# A nanobody interface on an ArsR/SmtB family transcription factor

The target, an ArsR/SmtB family transcription factor from Roseibium, has the sequence: MIENDIFRALADPTRRSIFEKLANGGKNASELRQGMEISQPAMSQHLAILRKAQLVREERQGRFVNYSVDPKGVTHIAQWFAKYRAFWPARVEALKDLLKEMDQ

The starting binder, a nanobody (VHH), has the sequence: QVQLVESGGGLVQAGGSLRLSCAVSGRTFSNANMGWFRQAPGKEREFVATILQSIRLTLYADSVKGRFTISRDTAKNMVFLQMNSLKIEDTALYYCAVAPSGSILEWFLAFDELYWGQGTQVTVSS

Residues are numbered sequentially along each chain, without an antibody numbering scheme. All structures and binding effects are computed estimates that await experimental testing.

The site is mostly helical. The binder's CDR3 meets the target around Phe19, Glu20 and Phe81, while its CDR2 lies along target residues Ala23, Val69, Pro71, Val74 and Thr75. Each variant is made from the best design so far, initially the starting nanobody, and compared with it.

## The CDR3 contacts and their CDR2 neighbours

The binder with F108N is predicted to fall far short of the starting design. Phe108, in CDR3, packs against target Ile77, Ala78 and Phe81, whereas the variant has no reliable pose. A small polar amide probably covers this nonpolar patch poorly and is costly to strip of water.

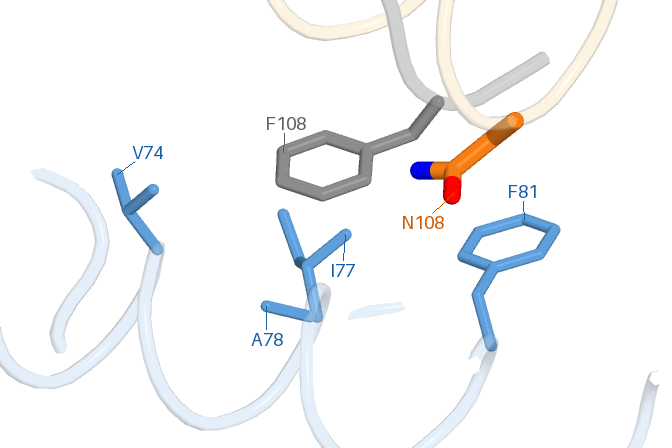
F108N laid onto the earlier pose near target Ile77, Ala78 and Phe81, with the old side chain gray, the new one orange and target residues blue. The close-ups each come from a single predicted structure, whose polar contacts are dashed; the discussion ignores those that don't recur across predictions.

N31T/I55V/L105I/F111P is predicted to be strongly affinity-reducing, and its pose is uncertain. The binder's Asn31 (CDR1) and Phe111 (CDR3) only graze the target, but Ile55 (CDR2) rests on Ala23 and Val69. Leu105 (CDR3) lies against target Arg16, Phe19 and Glu20, and its backbone hydrogen-bonds to Glu20. Altered packing or a proline in the loop could each be responsible.

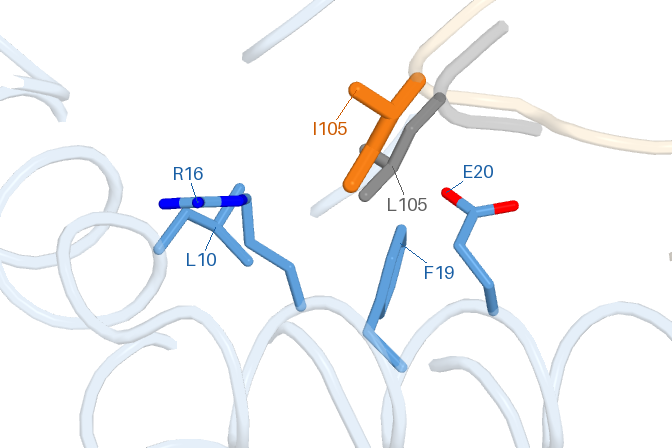
L105I beside target Leu10, Arg16, Phe19 and Glu20.

The computed effect of N31S/L52M/S54W/D112E on binding is negative. In CDR2, Met52 reaches target Val74 more fully than leucine does, and Trp54 leans on Asn24. However, Ser54's hydrogen bond to the Ala23 backbone disappears, as does Ile55's contact with Ala23. Neither Ser31 nor Glu112 makes steady contact, so the salt bridge from CDR3's Asp112 to target Lys96 goes too. These losses may outweigh the new packing.

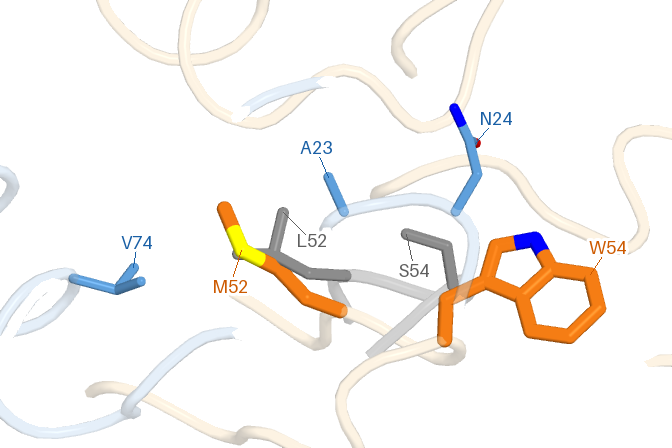
S54W and L52M with target Ala23, Asn24 and Val74.

The binder with L105E is expected to underperform the starting design by a wide margin. Its placement is unresolved, but the original contacts suggest a reason: glutamate puts a negative charge where leucine meets the target's Phe19 ring and acidic Glu20. The nearby Arg16 evidently does not compensate.

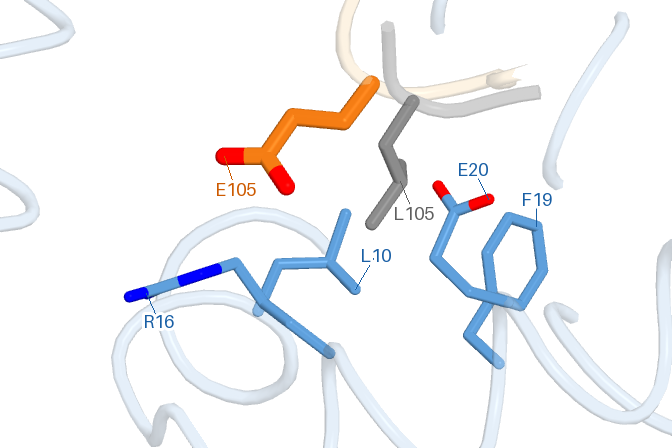
L105E near target Arg16, Phe19 and Glu20.

I55M/F108E is modelled as sharply affinity-reducing and yields no dependable pose. Methionine keeps the contact with target Ala23 and Val69 potentially nonpolar, while glutamate brings a charge to the Ile77 and Phe81 patch. By analogy with F108N, the glutamate is the likelier cause, although it is not isolated.

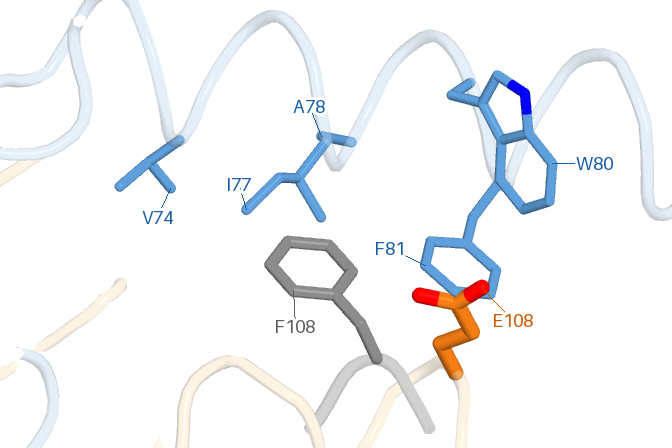
F108E laid onto the earlier pose by target Ile77, Ala78 and Phe81.

The predicted effect of S54I/L57F/L59V/F108Y is negative, with the pose left in doubt. Isoleucine cannot make Ser54's side-chain hydrogen bond. The other CDR2 mutations reshape Leu57, which rests on target Pro71 and Val74, and Leu59, which rests on Thr75. Tyrosine adds a hydroxyl at the nonpolar patch, but these contributions cannot be separated.

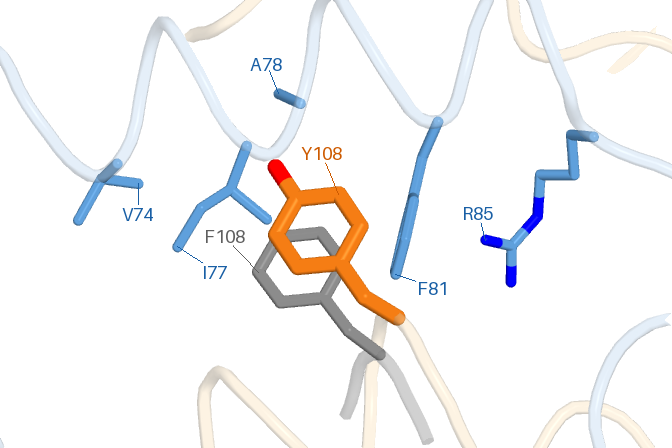
F108Y among target Ile77, Ala78, Phe81 and Arg85.

The binder with I55Q/L105R/F108V/F111Q is predicted to bind far more weakly than the starting design, and it cannot be placed reliably. Polar side chains replace the binder's Ile55 and Leu105, and valine shrinks position 108. Any attraction between arginine and target Glu20 appears insufficient to offset so much lost nonpolar surface.

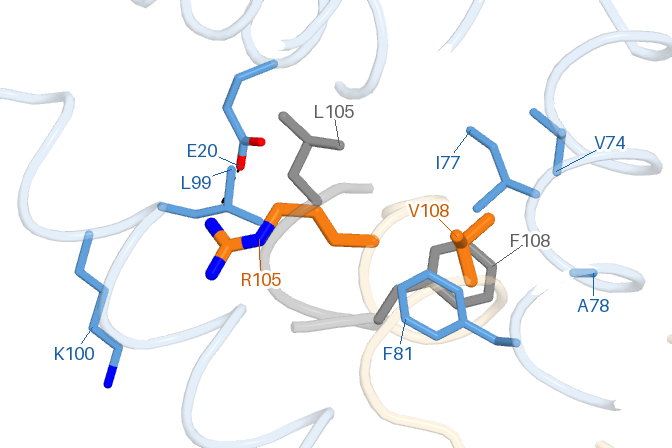
F108V and L105R with target Glu20, Ile77, Ala78 and Phe81.

S103F/L105D is computed to be strongly affinity-reducing, again without a settled pose. Both CDR3 positions face target Glu20. Phenylalanine lacks the hydroxyl with which Ser103 can hydrogen-bond to it, and aspartate probably introduces charge repulsion.

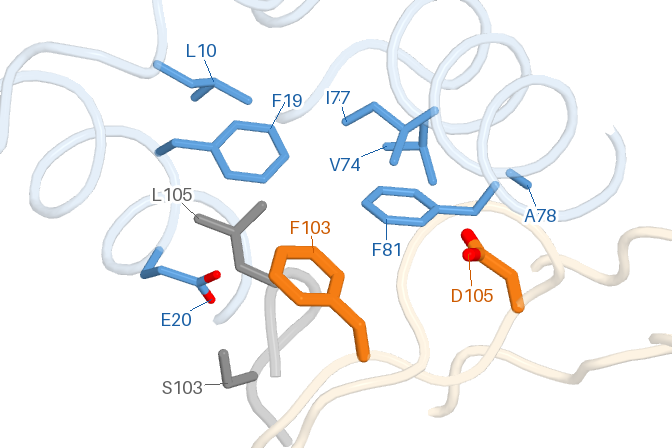
L105D and S103F laid onto the earlier pose near target Phe19 and Glu20.

The predicted effect of F108L is positive, and this variant becomes the best design so far. Leucine retains the contacts with target Ile77, Ala78 and Phe81, suggesting that the patch needs nonpolar bulk but not necessarily a ring. The pose shifts and the binder's Leu59 now also reaches Ala78, which may contribute to the gain.

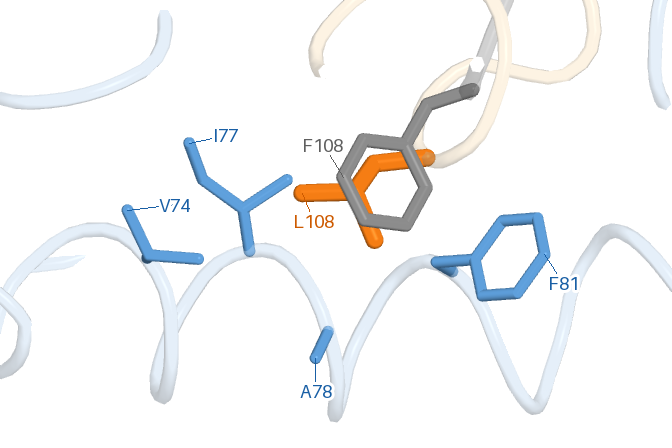
F108L against target Val74, Ile77, Ala78 and Phe81.

The binder with S54I/L59M/S103N/L105D is expected to fall well below the Leu108 design, and its pose is unreliable. The mutations alter Leu59's contact with target Thr75 and Ala78, and replace the serines that hydrogen-bond to Ala23 and Glu20. Aspartate also displaces Leu105, which here reaches target Leu10 as well, a plausible liability given L105E.

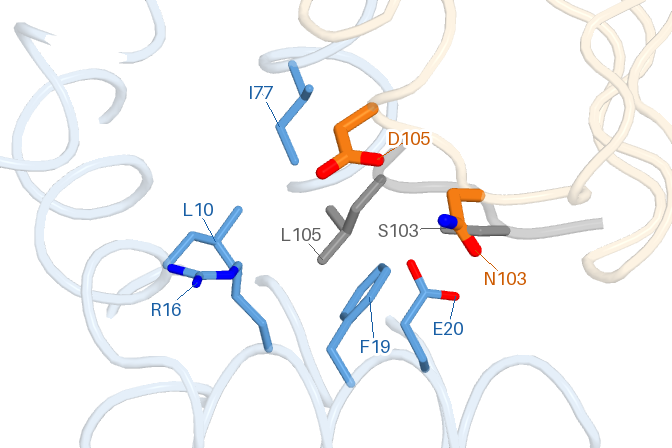
L105D and S103N laid onto the earlier pose by target Leu10, Arg16, Phe19 and Glu20.

## The CDR3 flank near target Phe81 and Arg85

L109Y is predicted to be affinity-reducing. In the best design so far, Leu109 only brushes target Phe7, Ile77 and Phe81, while tyrosine packs against Phe81. That closer contact does not explain the loss, though the larger, more polar side chain may fit poorly.

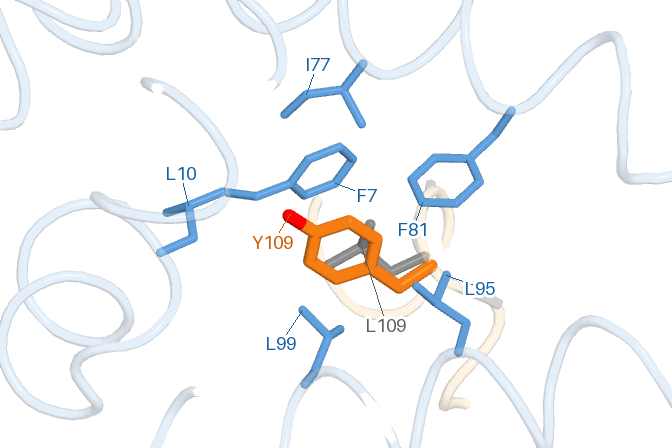
L109Y with target Phe7, Ile77, Phe81 and Leu95.

The modelled effect of D112Y is negative. In the shifted pose, the binder's Asp112 makes no salt bridge and merely skims target Arg85, as does tyrosine. The contacts leave this result unexplained.

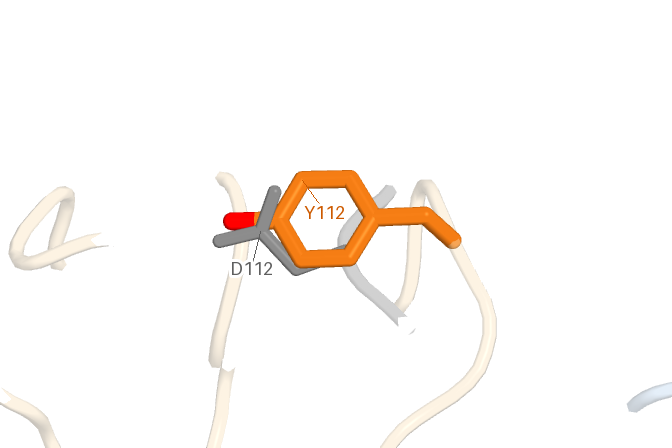
D112Y, with no target residue close enough to be drawn.

The binder with D112N is predicted to roughly match the Leu108 design, which remains the reference. Asparagine makes no steady target contact but preserves aspartate's size. The charge therefore seems dispensable in this pose, and tyrosine's penalty may instead reflect its bulk.

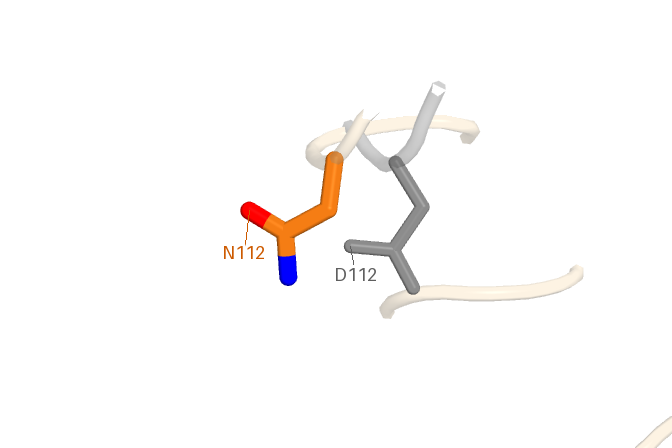
D112N, with no target residue within drawing range.

L59W/I104M/A110Y/L114Q is computed to be severely affinity-reducing, with no trustworthy pose. In CDR3, Ile104 covers target Phe19 and Ala23 and hydrogen-bonds to Glu20 through its backbone. The binder's Ala110 sits against Arg85 and Trp88, and its Leu114 against Arg85. Large rings at positions 59 and 110 could crowd the interface, but no single cause can be assigned.

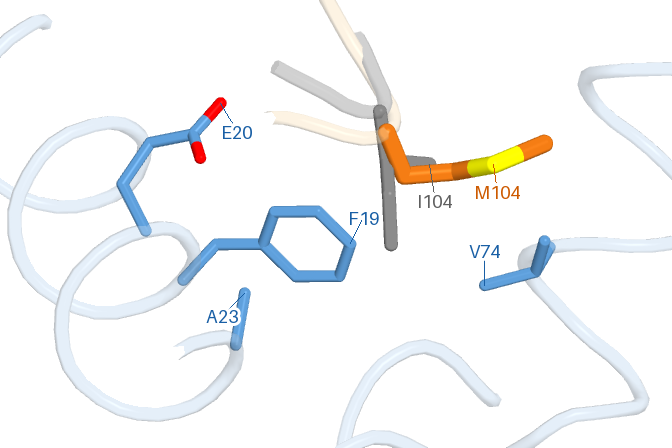
I104M beside target Phe19, Glu20, Ala23 and Val74.

The expected effect of L109V is negative. Like tyrosine, valine packs on target Phe81 where leucine makes only light contacts. Since both a larger and a smaller residue fare worse, leucine's shape may matter in a way the contacts do not reveal.

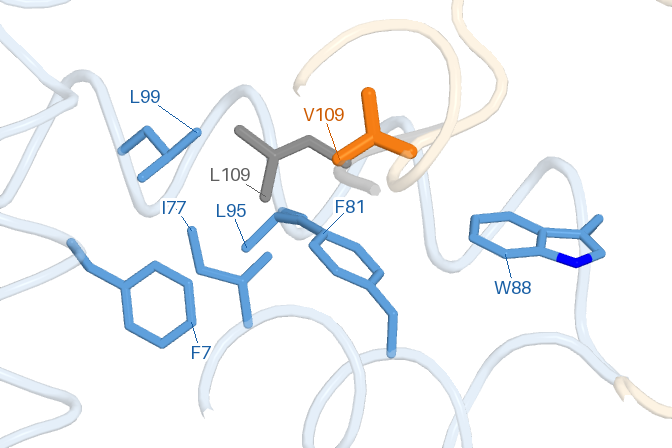
L109V near target Phe7, Ile77, Phe81 and Leu95.

## CDR2 and CDR3 around target Asn24 and Val74

The binder with N31I/I55W/L105Y/E106Q is predicted to trail the Leu108 design by far, and its position on the target is uncertain. Its Asn31 and Glu106 have only glancing contacts to lose. Ile55, however, fits against target Ala23, Val69 and Val74, and Leu105 against Leu10, Arg16, Phe19 and Glu20, so bulky aromatics may not be accommodated.

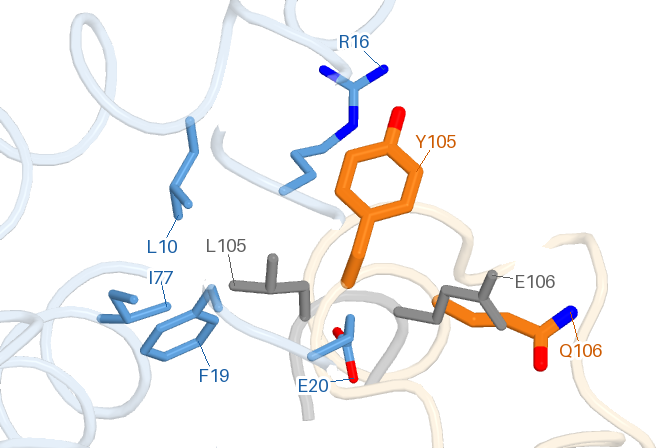
L105Y and E106Q with target Leu10, Arg16, Phe19 and Glu20.

L52F/E106G/L108F/F111W is predicted to be affinity-enhancing and becomes the best design so far. Phe52 and Trp111 turn marginal contacts into packing on target Val74 and Arg85, respectively. Gly106 makes no steady contact but removes an acid near target Glu20, and the restored Phe108 covers Ile77 and Ala78. As the pose shifts, the binder's Ile104 gains Val69 and Val74, Ser54 packs on Asn24, and Ile55 leaves Val74. The gain belongs to the combination, so it does not show that phenylalanine beats leucine at 108.

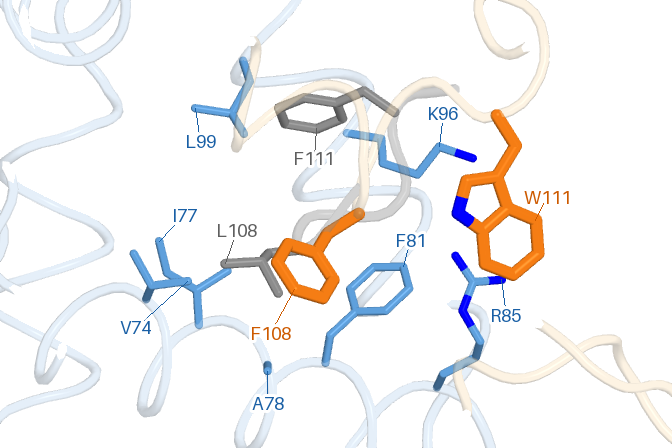
L108F and F111W with target Ile77, Ala78, Phe81 and Arg85.

The computed effect of S54N/L57F on that design is positive, and both mutations are kept. Asn54 preserves the packing on target Asn24 and adds a hydrogen bond to it, as suits two facing amides. Phe57 offers a broader surface to the same Pro71 and Val74 that leucine touches. Either or both may help.

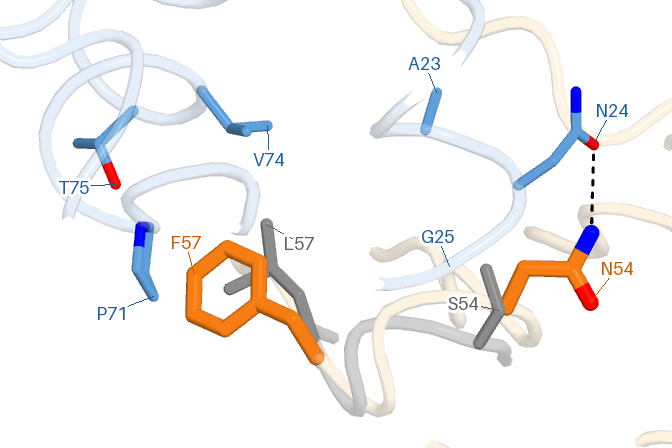
S54N and L57F near target Ala23, Asn24, Pro71 and Val74.

## The resulting interface

The best design overall carries L52F/S54N/L57F/E106G/F111W relative to the start: QVQLVESGGGLVQAGGSLRLSCAVSGRTFSNANMGWFRQAPGKEREFVATIFQNIRFTLYADSVKGRFTISRDTAKNMVFLQMNSLKIEDTALYYCAVAPSGSILGWFLAWDELYWGQGTQVTVSS

It is predicted to bind far better than the starting nanobody, with moderate confidence in the modelled interface. Here its Asp112 pairs with target Lys96, and framework Asp62 hydrogen-bonds to target Gln79.

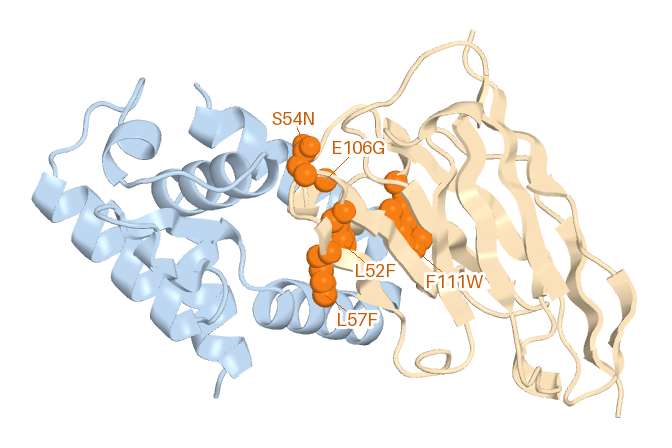
The whole final complex, with the target pale blue, the binder pale orange and side chains that differ from the start as orange spheres.

The predictions favor a nonpolar CDR3 core on this target. Ile104 and Leu105 cover the region around target Phe19, while their backbones and Ser103 hydrogen-bond to Glu20. Position 108 suits phenylalanine or leucine against target Ile77, Ala78 and Phe81, and position 109 suits leucine beside Phe81 and Leu95. In CDR2, the favored combination has Phe52 and Phe57 over target Val74, Ile55 on Ala23 and Val69, Leu59 on Thr75, and Asn54 facing Asn24, although none is tested alone.

The predictions argue against polar or charged residues at binder position 108, acids at 105, tyrosine or valine at 109, and tyrosine at 112. Every variant that replaces Leu105 fares far worse in the models, making it a position to preserve.